Scientist: This site on HicB, a protein from Gammaproteobacteria, combines greasy helical side chains, an exposed strand and scattered charges. How does a nanobody cover the nonpolar parts while satisfying the polar ones?

The target is: MKYKGYEAVIKFDENDDCLIGKVINIEAPTAIVFEAQSVAKLKTEFHAMIDFYLQICKEKNINPKKPMSGKMTIRMSSETHANLLATAHTQGMSANKFINNAIEQRLQS

The starting nanobody is: DVQLVESGGGLVHPGGSLRLSCAASGRTFSIKAMGWFRQAPGKDREFVAAIFWRHGIPYYADSVQGRFTISRDNDKNSVYLQMNSLKPEDTAVYYCAANRYNIASDDLEFYDYWGRGTQVTVSS

Structure prediction before any mutation:
């Protein structure tokens, strides 16, 4: 589920017999969790918790941790850029797909 | 309306272990997260670990990941920090902290309640 750019995943907690939401796209060690007894109430609690987080940050003069969007701009040398485009073309894929594959391979180790 | 009392600090050799305890008293039903911060001489107070009170979900600073374990005992209103493989750079006053939010953070401003601290010294 998404709200104001923040994303959360849902888990059933058998021990407490409830649904637990956890925000997944916020920079560690900041963590936000929430809980409810139904999906409808969990969505309401998610929205309330995000709004509360932002309000506390404003009240305490804290810069809130921005949600990770999955978008960024990079700079590279002209030589690297040319090699990237040529290699991706030779492999029949977009530059974006090629870059993401390389990043995912690096993050696996 | 919430009081936190740390214990378990002391002097230990490098590679050794200590277990810190923090007992909460007063209006403890309002606590949603608890954690540990530390302050070395001449440095700012820094985040060590936090745990969500109801669900027991822990979070750690990178510098202590894999060496320290935070846990809680809801019946005793207490949190614990098991510190293994201690290094001289772990020398600090360790502070217990708590808040009324389901938010863990390295920002001190999210914690409403603080203990007085317990000294941990790692030295040969």
């Amino acid at each position: 589920m998404k709200y104001k750019g923040y994303e959360a995943v849902i888990k059933f907690d058998e021990n407490d017999d409830c649904l637990i939401g956890k925000v997944i796209n916020i920079e560690a060690p900041t963590a936000i969790v929430f809980e409810a007894q139904s999906v409808a109430k969990l969505k309401t609690e998610f929205h309330a918790m995000i709004d509360f987080y932002l309000q506390i940050c404003k009240e305490k003069n804290i810069n809130p941790k921005k949600p990770m969007s999955g978008k960024m701009t990079i700079r590279m040398s002209s030589e690297t850029h040319a090699n990237l485009l040529a290699t991706a073309h030779t492999q029949g894929m977009s530059a974006n797909k090629f870059i993401n594959n390389a990043i995912e391979q690096r993050l696996q180790s | 309306d919430v009081q936190l009392v740390e214990s378990g600090g002391g002097l230990v050799h490098p590679g050794g272990s200590l277990r810190l305890s923090c007992a909460a008293s007063g209006r403890t039903f309002s606590i949603k997260a608890m954690g540990w911060f530390r302050q070395a001489p001449g440095k700012d107070r820094e985040f060590v670990a936090a745990i969500f009170w109801r669900h027991g979900i822990p979070y750690y600073a990178d510098s202590v990941q894999g060496r320290f374990t935070i846990s809680r005992d809801n019946d005793k209103n207490s949190v614990y920090l098991q510190m293994n493989s201690l290094k001289p750079e772990d020398t600090a006053v360790y502070y217990c902290a708590a808040n009324r939010y389901n938010i863990a953070s390295d920002d001190l401003e999210f914690y409403d309640y603080w203990g007085r601290g317990t000294q941990v010294t790692v030295s040969s």

Colleague: The structures and binding effects here are all computed, and would need experiments to confirm them. Numbering runs sequentially along each chain, without an antibody scheme. Each trial changes the binder and is compared with the parent sequence, the best so far.

Scientist: In CDR3, Ala104 makes a backbone hydrogen bond with the target's Ala31. Does Ala104Glu weaken binding?

Colleague: Yes, predicted binding is weaker. The hydrogen bond survives, so the contacts don't explain it. Perhaps a charge sits poorly near the target's nonpolar Pro29 and Ala31.

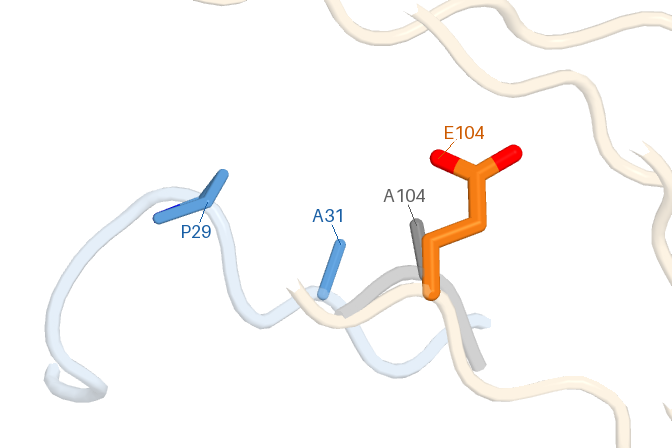
Ala104Glu near target Pro29 and Ala31, with the old side chain gray, the new one orange and target residues blue. Here and below, any dashes link polar atoms that lie close in one sampled model; the discussion ignores those that don't recur across predictions.

Scientist: The binder's Phe52, in CDR2, rests on target Ala31 and Val33, and its Ile103 on target Met49 and Tyr53. Would Phe52Thr + Ile103Thr bind any differently?

Colleague: Yes, more weakly in the model. Both threonines only graze the target. Despite a new salt bridge elsewhere, shrinking two hydrophobic side chains probably costs too much packing, though their shares can't be separated.

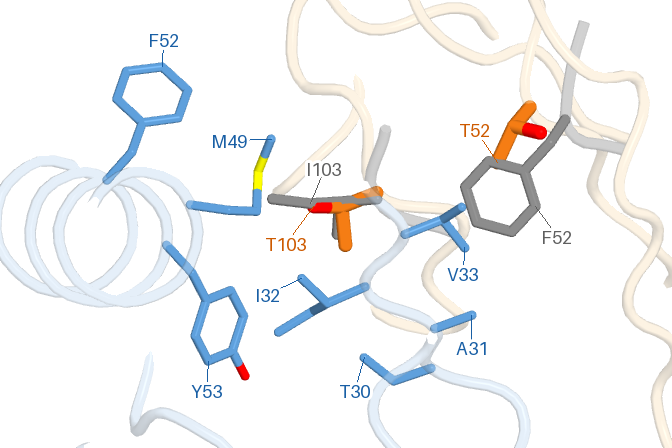
Phe52Thr + Ile103Thr with target Ala31, Val33, Met49 and Tyr53.

Scientist: Is Phe52Glu alone, replacing that ring over target Ala31 and Val33, a stronger or weaker binder?

Colleague: Much weaker, by prediction. Glutamate hardly reaches Val33, and the binder's Tyr59 loses its hydrogen bond to target Lys22. This patch of strand seems to need nonpolar cover.

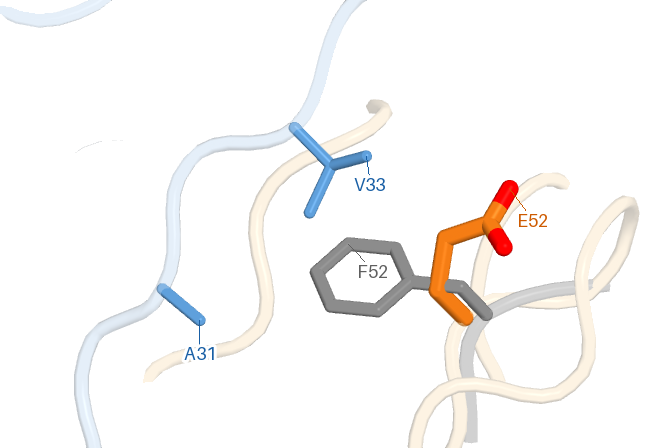
Phe52Glu with target Ala31 and Val33.

Scientist: Phe110 in CDR3 lies against target Tyr53, Ile56, Cys57 and Ile62. Describe the consequence of Phe110Gly.

Colleague: Decline, and a large predicted one. The model can't place this variant reliably, so its contacts are uncertain. Removing the side chain presumably leaves that hydrophobic patch unfilled.

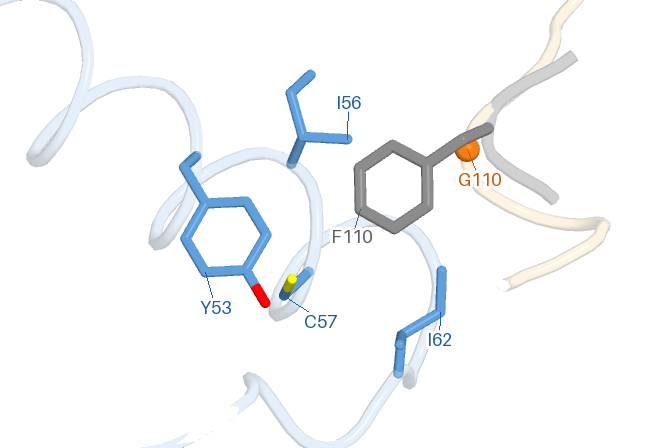
Phe110Gly with target Tyr53, Ile56, Cys57 and Ile62.

Scientist: In CDR2, His55 touches target Ile20 and hydrogen-bonds to target Glu35, while Ile57 brushes target Val33. Is His55Asn + Ile57Leu likely to hurt?

Colleague: No, the interaction probably stays the same. Asn55 only skims Val33 and Leu57 makes no lasting contact, which suggests the histidine's contacts are dispensable. The parent sequence stays.

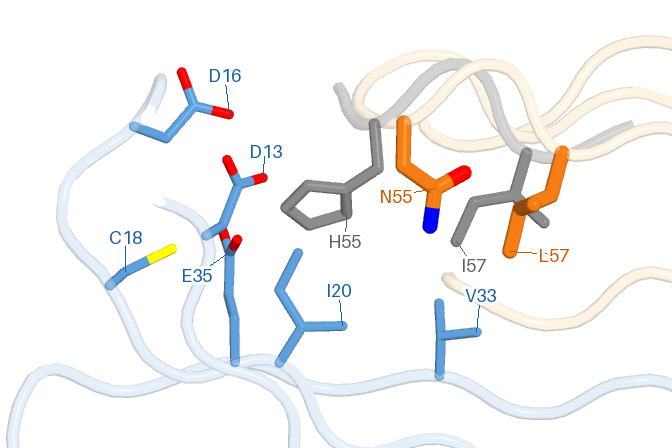
His55Asn + Ile57Leu with target Ile20, Val33 and Glu35.

Scientist: Also in CDR2, Pro58 has no stable contact, while Tyr59 touches target Ala31 and Lys22, hydrogen-bonding to the lysine. With Pro58Thr + Tyr59Met, do we lose affinity?

Colleague: No, we gain predicted affinity, and both changes carry forward. Met59 lies on target Pro29 and Ala31, and the binder's Ile57 now reaches Lys22. Flexible methionine may suit that nonpolar loop, but Thr58, though making no steady contact, could help by reshaping CDR2.

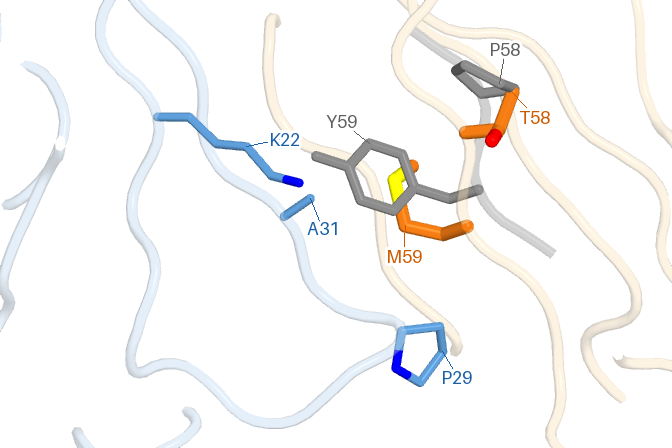
Pro58Thr + Tyr59Met with target Lys22, Pro29 and Ala31.

Scientist: Asn102 in CDR3 touches target Val33 and pairs with its backbone, and Phe110 still covers the patch around target Ile56. Does Asn102Thr + Phe110Gly weaken binding?

Colleague: Yes, the modelled binding is far weaker. Thr102 keeps the pairing and adds a hydrogen bond, but Gly110 scarcely meets target Ile62. Glycine is the likely cause, given its effect alone.

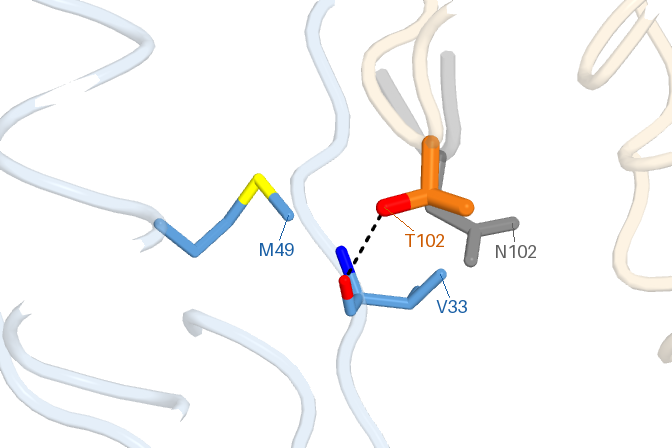
Asn102Thr with target Val33 and Met49.

Scientist: Glu109 in CDR3 touches target Lys60 and Ile62, with a backbone hydrogen bond to the lysine. Would Glu109Ala bind any differently?

Colleague: No, essentially no differently in the prediction. Alanine keeps all those contacts, so the carboxylate apparently adds little. The change isn't adopted.

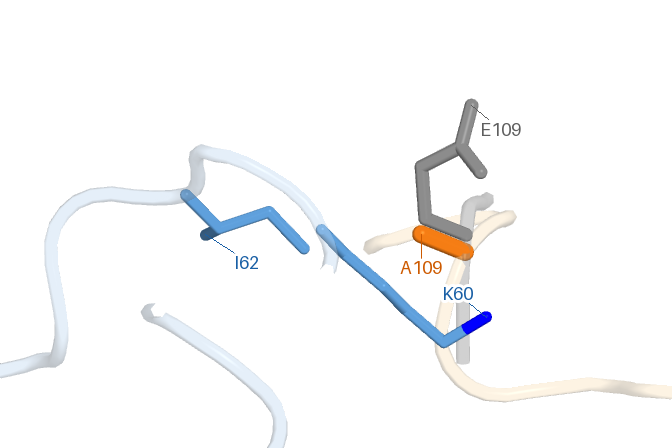
Glu109Ala with target Lys60 and Ile62.

Scientist: Tyr101 in CDR3 sits on the target's Phe52 and Ile56, next to Asn102 on target Val33. Is Tyr101Trp + Asn102Tyr stronger or weaker?

Colleague: Weaker, as computed. Both keep their partners, but the binder's Arg54 and His55 stop packing against target Asp16 and Val33, respectively. The extra bulk may nudge CDR2, and either change could be responsible.

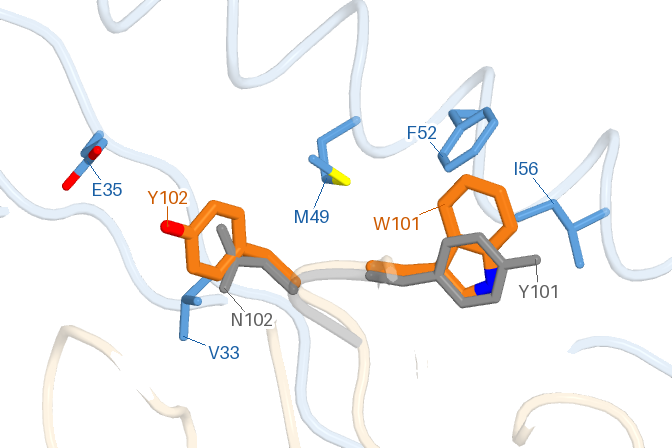
Tyr101Trp + Asn102Tyr with target Val33, Phe52 and Ile56.

Scientist: Back to Phe110, against target Tyr53, Ile56, Cys57 and Ile62. A verdict on Phe110Leu?

Colleague: Improvement, according to the model, so it joins the parent sequence. Leucine gives up Tyr53 and Cys57 but holds both isoleucines, and the binder's Asp112 gains a salt bridge to target Lys60. Unlike glycine, it still supplies hydrophobic bulk, perhaps with an easier fit than the ring.

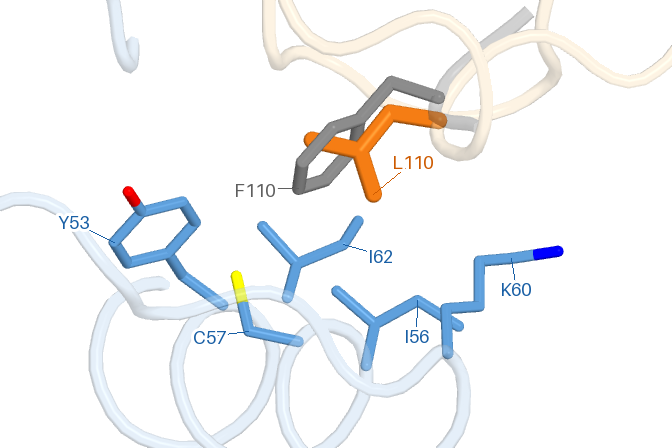
Phe110Leu with target Tyr53, Ile56, Cys57, Lys60 and Ile62.

Scientist: With leucine next door, Glu109 still touches target Lys60 and Ile62. Is Glu109Ala likely to hurt now?

Colleague: No, the predicted interaction again holds steady. Alanine preserves the packing and the backbone hydrogen bond, which needs no particular side chain. Glu109 stays.

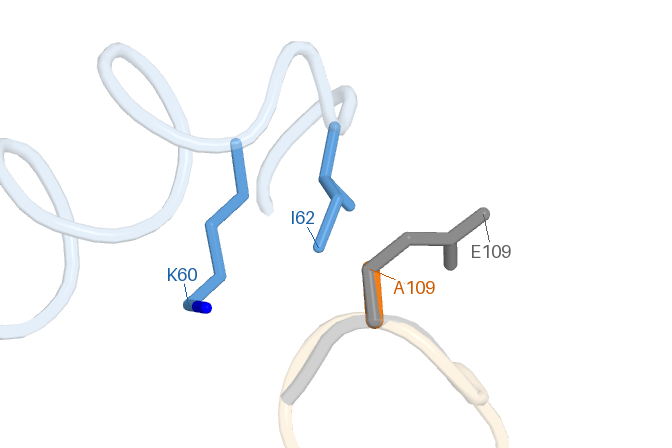
Glu109Ala beside target Lys60 and Ile62.

Scientist: Ala104 still pairs with the backbone of target Ala31. If we make Ala104Ile, do we lose affinity?

Colleague: No, we're predicted to gain it, and Ile104 is kept. The pairing persists and the binder's Met59 extends to target Ala28, though its Arg54 loses a salt bridge to target Asp16. Isoleucine shows no new contact itself, but its beta-branching may steady the strand-like backbone.

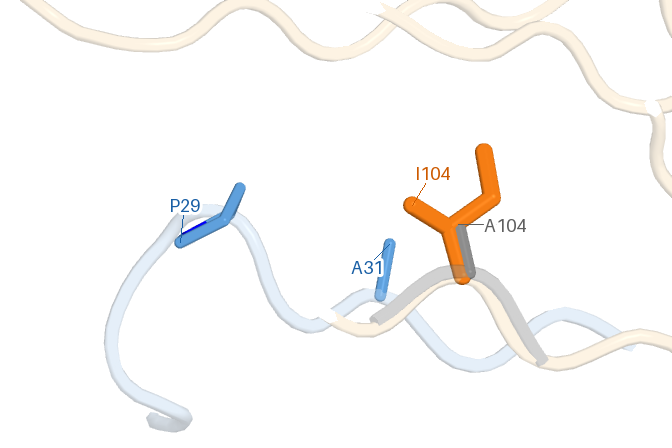
Ala104Ile with target Pro29 and Ala31.

Scientist: Met59 now covers target Ala28, Pro29 and Ala31, and Ile104 pairs with that same Ala31. Does Met59Tyr + Ile104Phe weaken binding?

Colleague: Yes, it's expected to. Tyr59 adds target Lys22, and Phe104 packs against Pro29 and Ala31, so lost contact isn't the explanation. Two rings may crowd one small loop, but neither change is isolated.

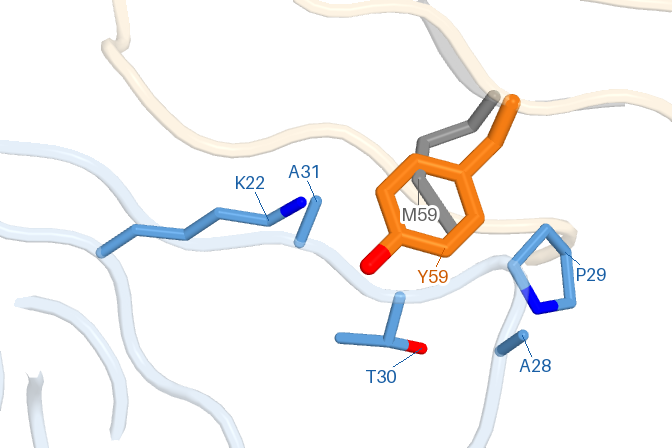
Met59Tyr with target Lys22, Ala28, Pro29 and Ala31.

Scientist: Asn102 both touches target Val33 and bonds to its backbone. Would Asn102Pro bind any differently?

Colleague: Yes, more weakly in the prediction. A backbone hydrogen bond remains, but proline packs against target Met49 instead of Val33. Its rigid ring and missing amide hydrogen may suit strand pairing poorly.

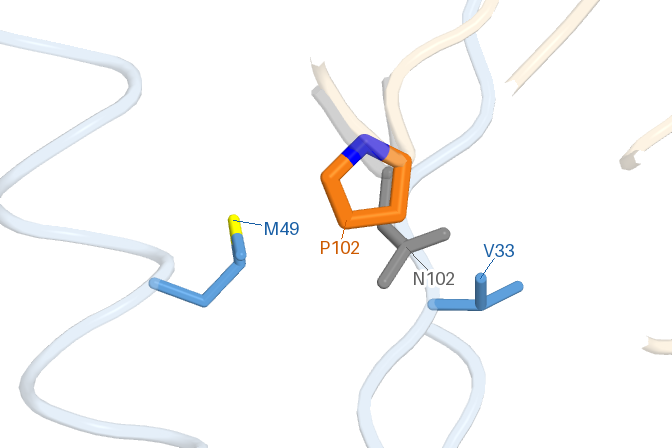
Asn102Pro with target Val33 and Met49.

Scientist: Ser105 in CDR3 only brushes target Pro29 and Thr30. Is Ser105Tyr stronger or weaker?

Colleague: Far weaker, as modelled. Yet tyrosine reaches target Thr30, Tyr53, Ile62 and Lys65, and hydrogen-bonds to the backbone of target Asn63. Those contacts don't account for the loss; the ring may be wedged into too little space.

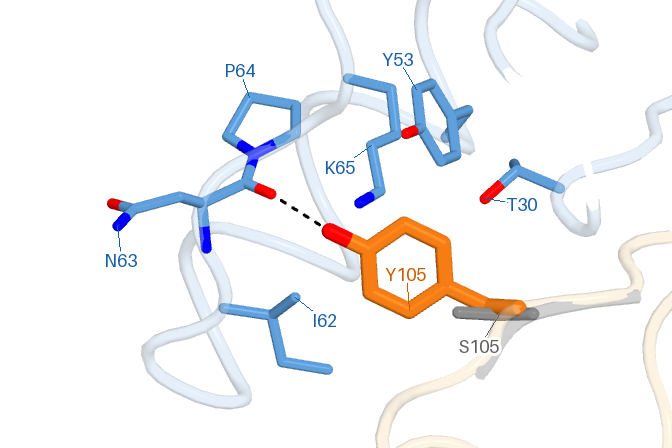
Ser105Tyr with target Thr30, Tyr53, Ile62, Asn63 and Lys65.

Scientist: Tyr101 rests on the target's Phe52 and Ile56. What is the consequence of Tyr101Phe?

Colleague: None, by prediction, so tyrosine stays. Phenylalanine covers the same residues, suggesting the hydroxyl contributes little.

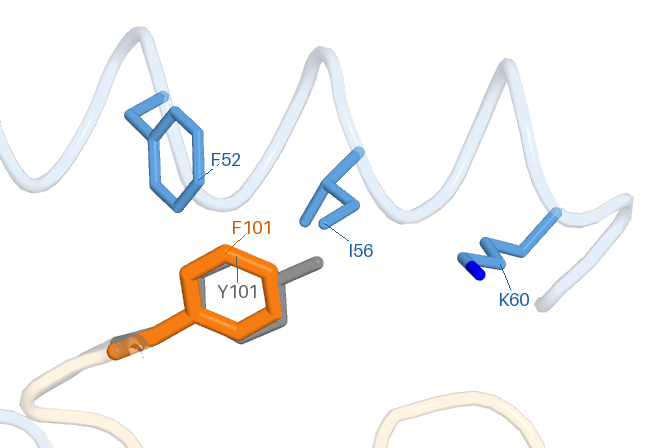
Tyr101Phe with target Phe52 and Ile56.

Scientist: Is Ser105Thr likely to hurt, where serine skims target Pro29 and Thr30?

Colleague: No, predicted binding is about the same, and serine remains. Threonine touches them just as lightly, so there seems to be room for an extra methyl group.

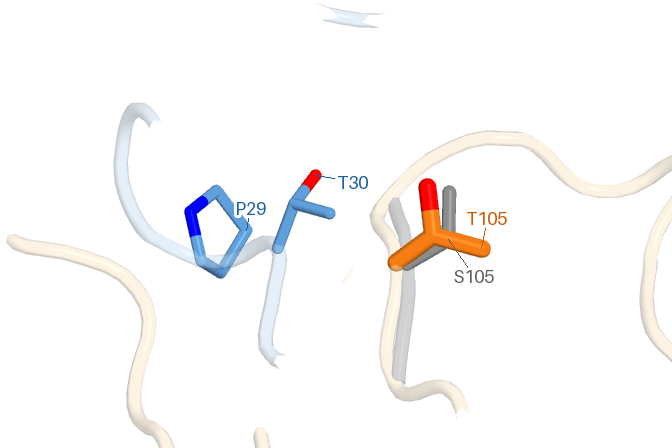
Ser105Thr with target Pro29 and Thr30.

Scientist: Ile104 pairs with target Ala31, while Asp106 touches target Pro29 and forms a salt bridge with target Lys65. With Ile104Leu + Asp106Met, do we lose affinity?

Colleague: Yes, predicted affinity falls sharply. The backbone pairing and Pro29 contact remain, but the salt bridge goes. That is a plausible cause, though losing beta-branching at 104 may also matter.

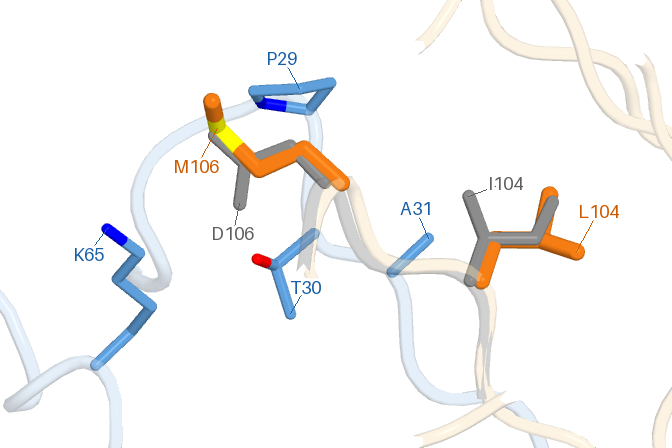
Ile104Leu + Asp106Met with target Pro29, Ala31 and Lys65.

Scientist: Which design comes out best overall?

Colleague: The one carrying Pro58Thr + Tyr59Met + Ala104Ile + Phe110Leu. It is predicted to bind far better than the start, with a confidently modelled interface.

Its sequence is: DVQLVESGGGLVHPGGSLRLSCAASGRTFSIKAMGWFRQAPGKDREFVAAIFWRHGITMYADSVQGRFTISRDNDKNSVYLQMNSLKPEDTAVYYCAANRYNIISDDLELYDYWGRGTQVTVSS

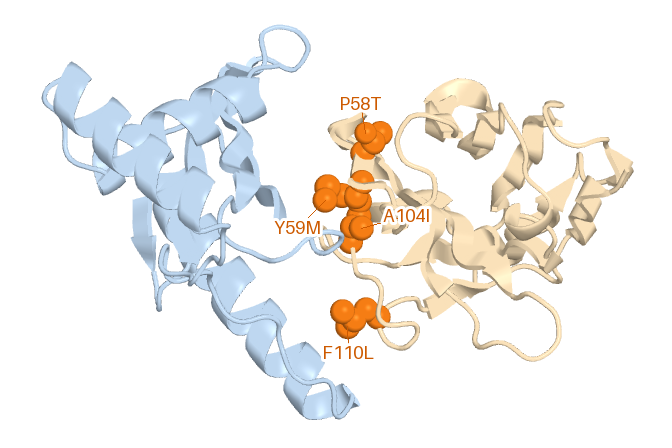
The final complex, with the target pale blue, the binder pale orange and side chains differing from the start as orange spheres.

Scientist: So what does this target want from a binder?

Colleague: The predictions favor CDR3 pairing with the backbone of target Val33 and Ala31 through binder positions 102 and 104, with isoleucine at 104. Around that, they favor nonpolar cover. The binder's Phe52 lies over the strand, and its Met59, introduced with Thr58, over the loop at target Pro29. Its Ile103 and a tyrosine or phenylalanine at 101 meet the helix, and its Leu110 meets target Ile56 and Ile62. Asp106 is probably worth keeping opposite target Lys65, while binder position 109 tolerates alanine.

They disfavor glutamate at binder positions 52 and 104, proline at 102 and glycine at 110, and suggest keeping 105 small. Added bulk deserves caution, since here more contacts can accompany weaker predicted binding.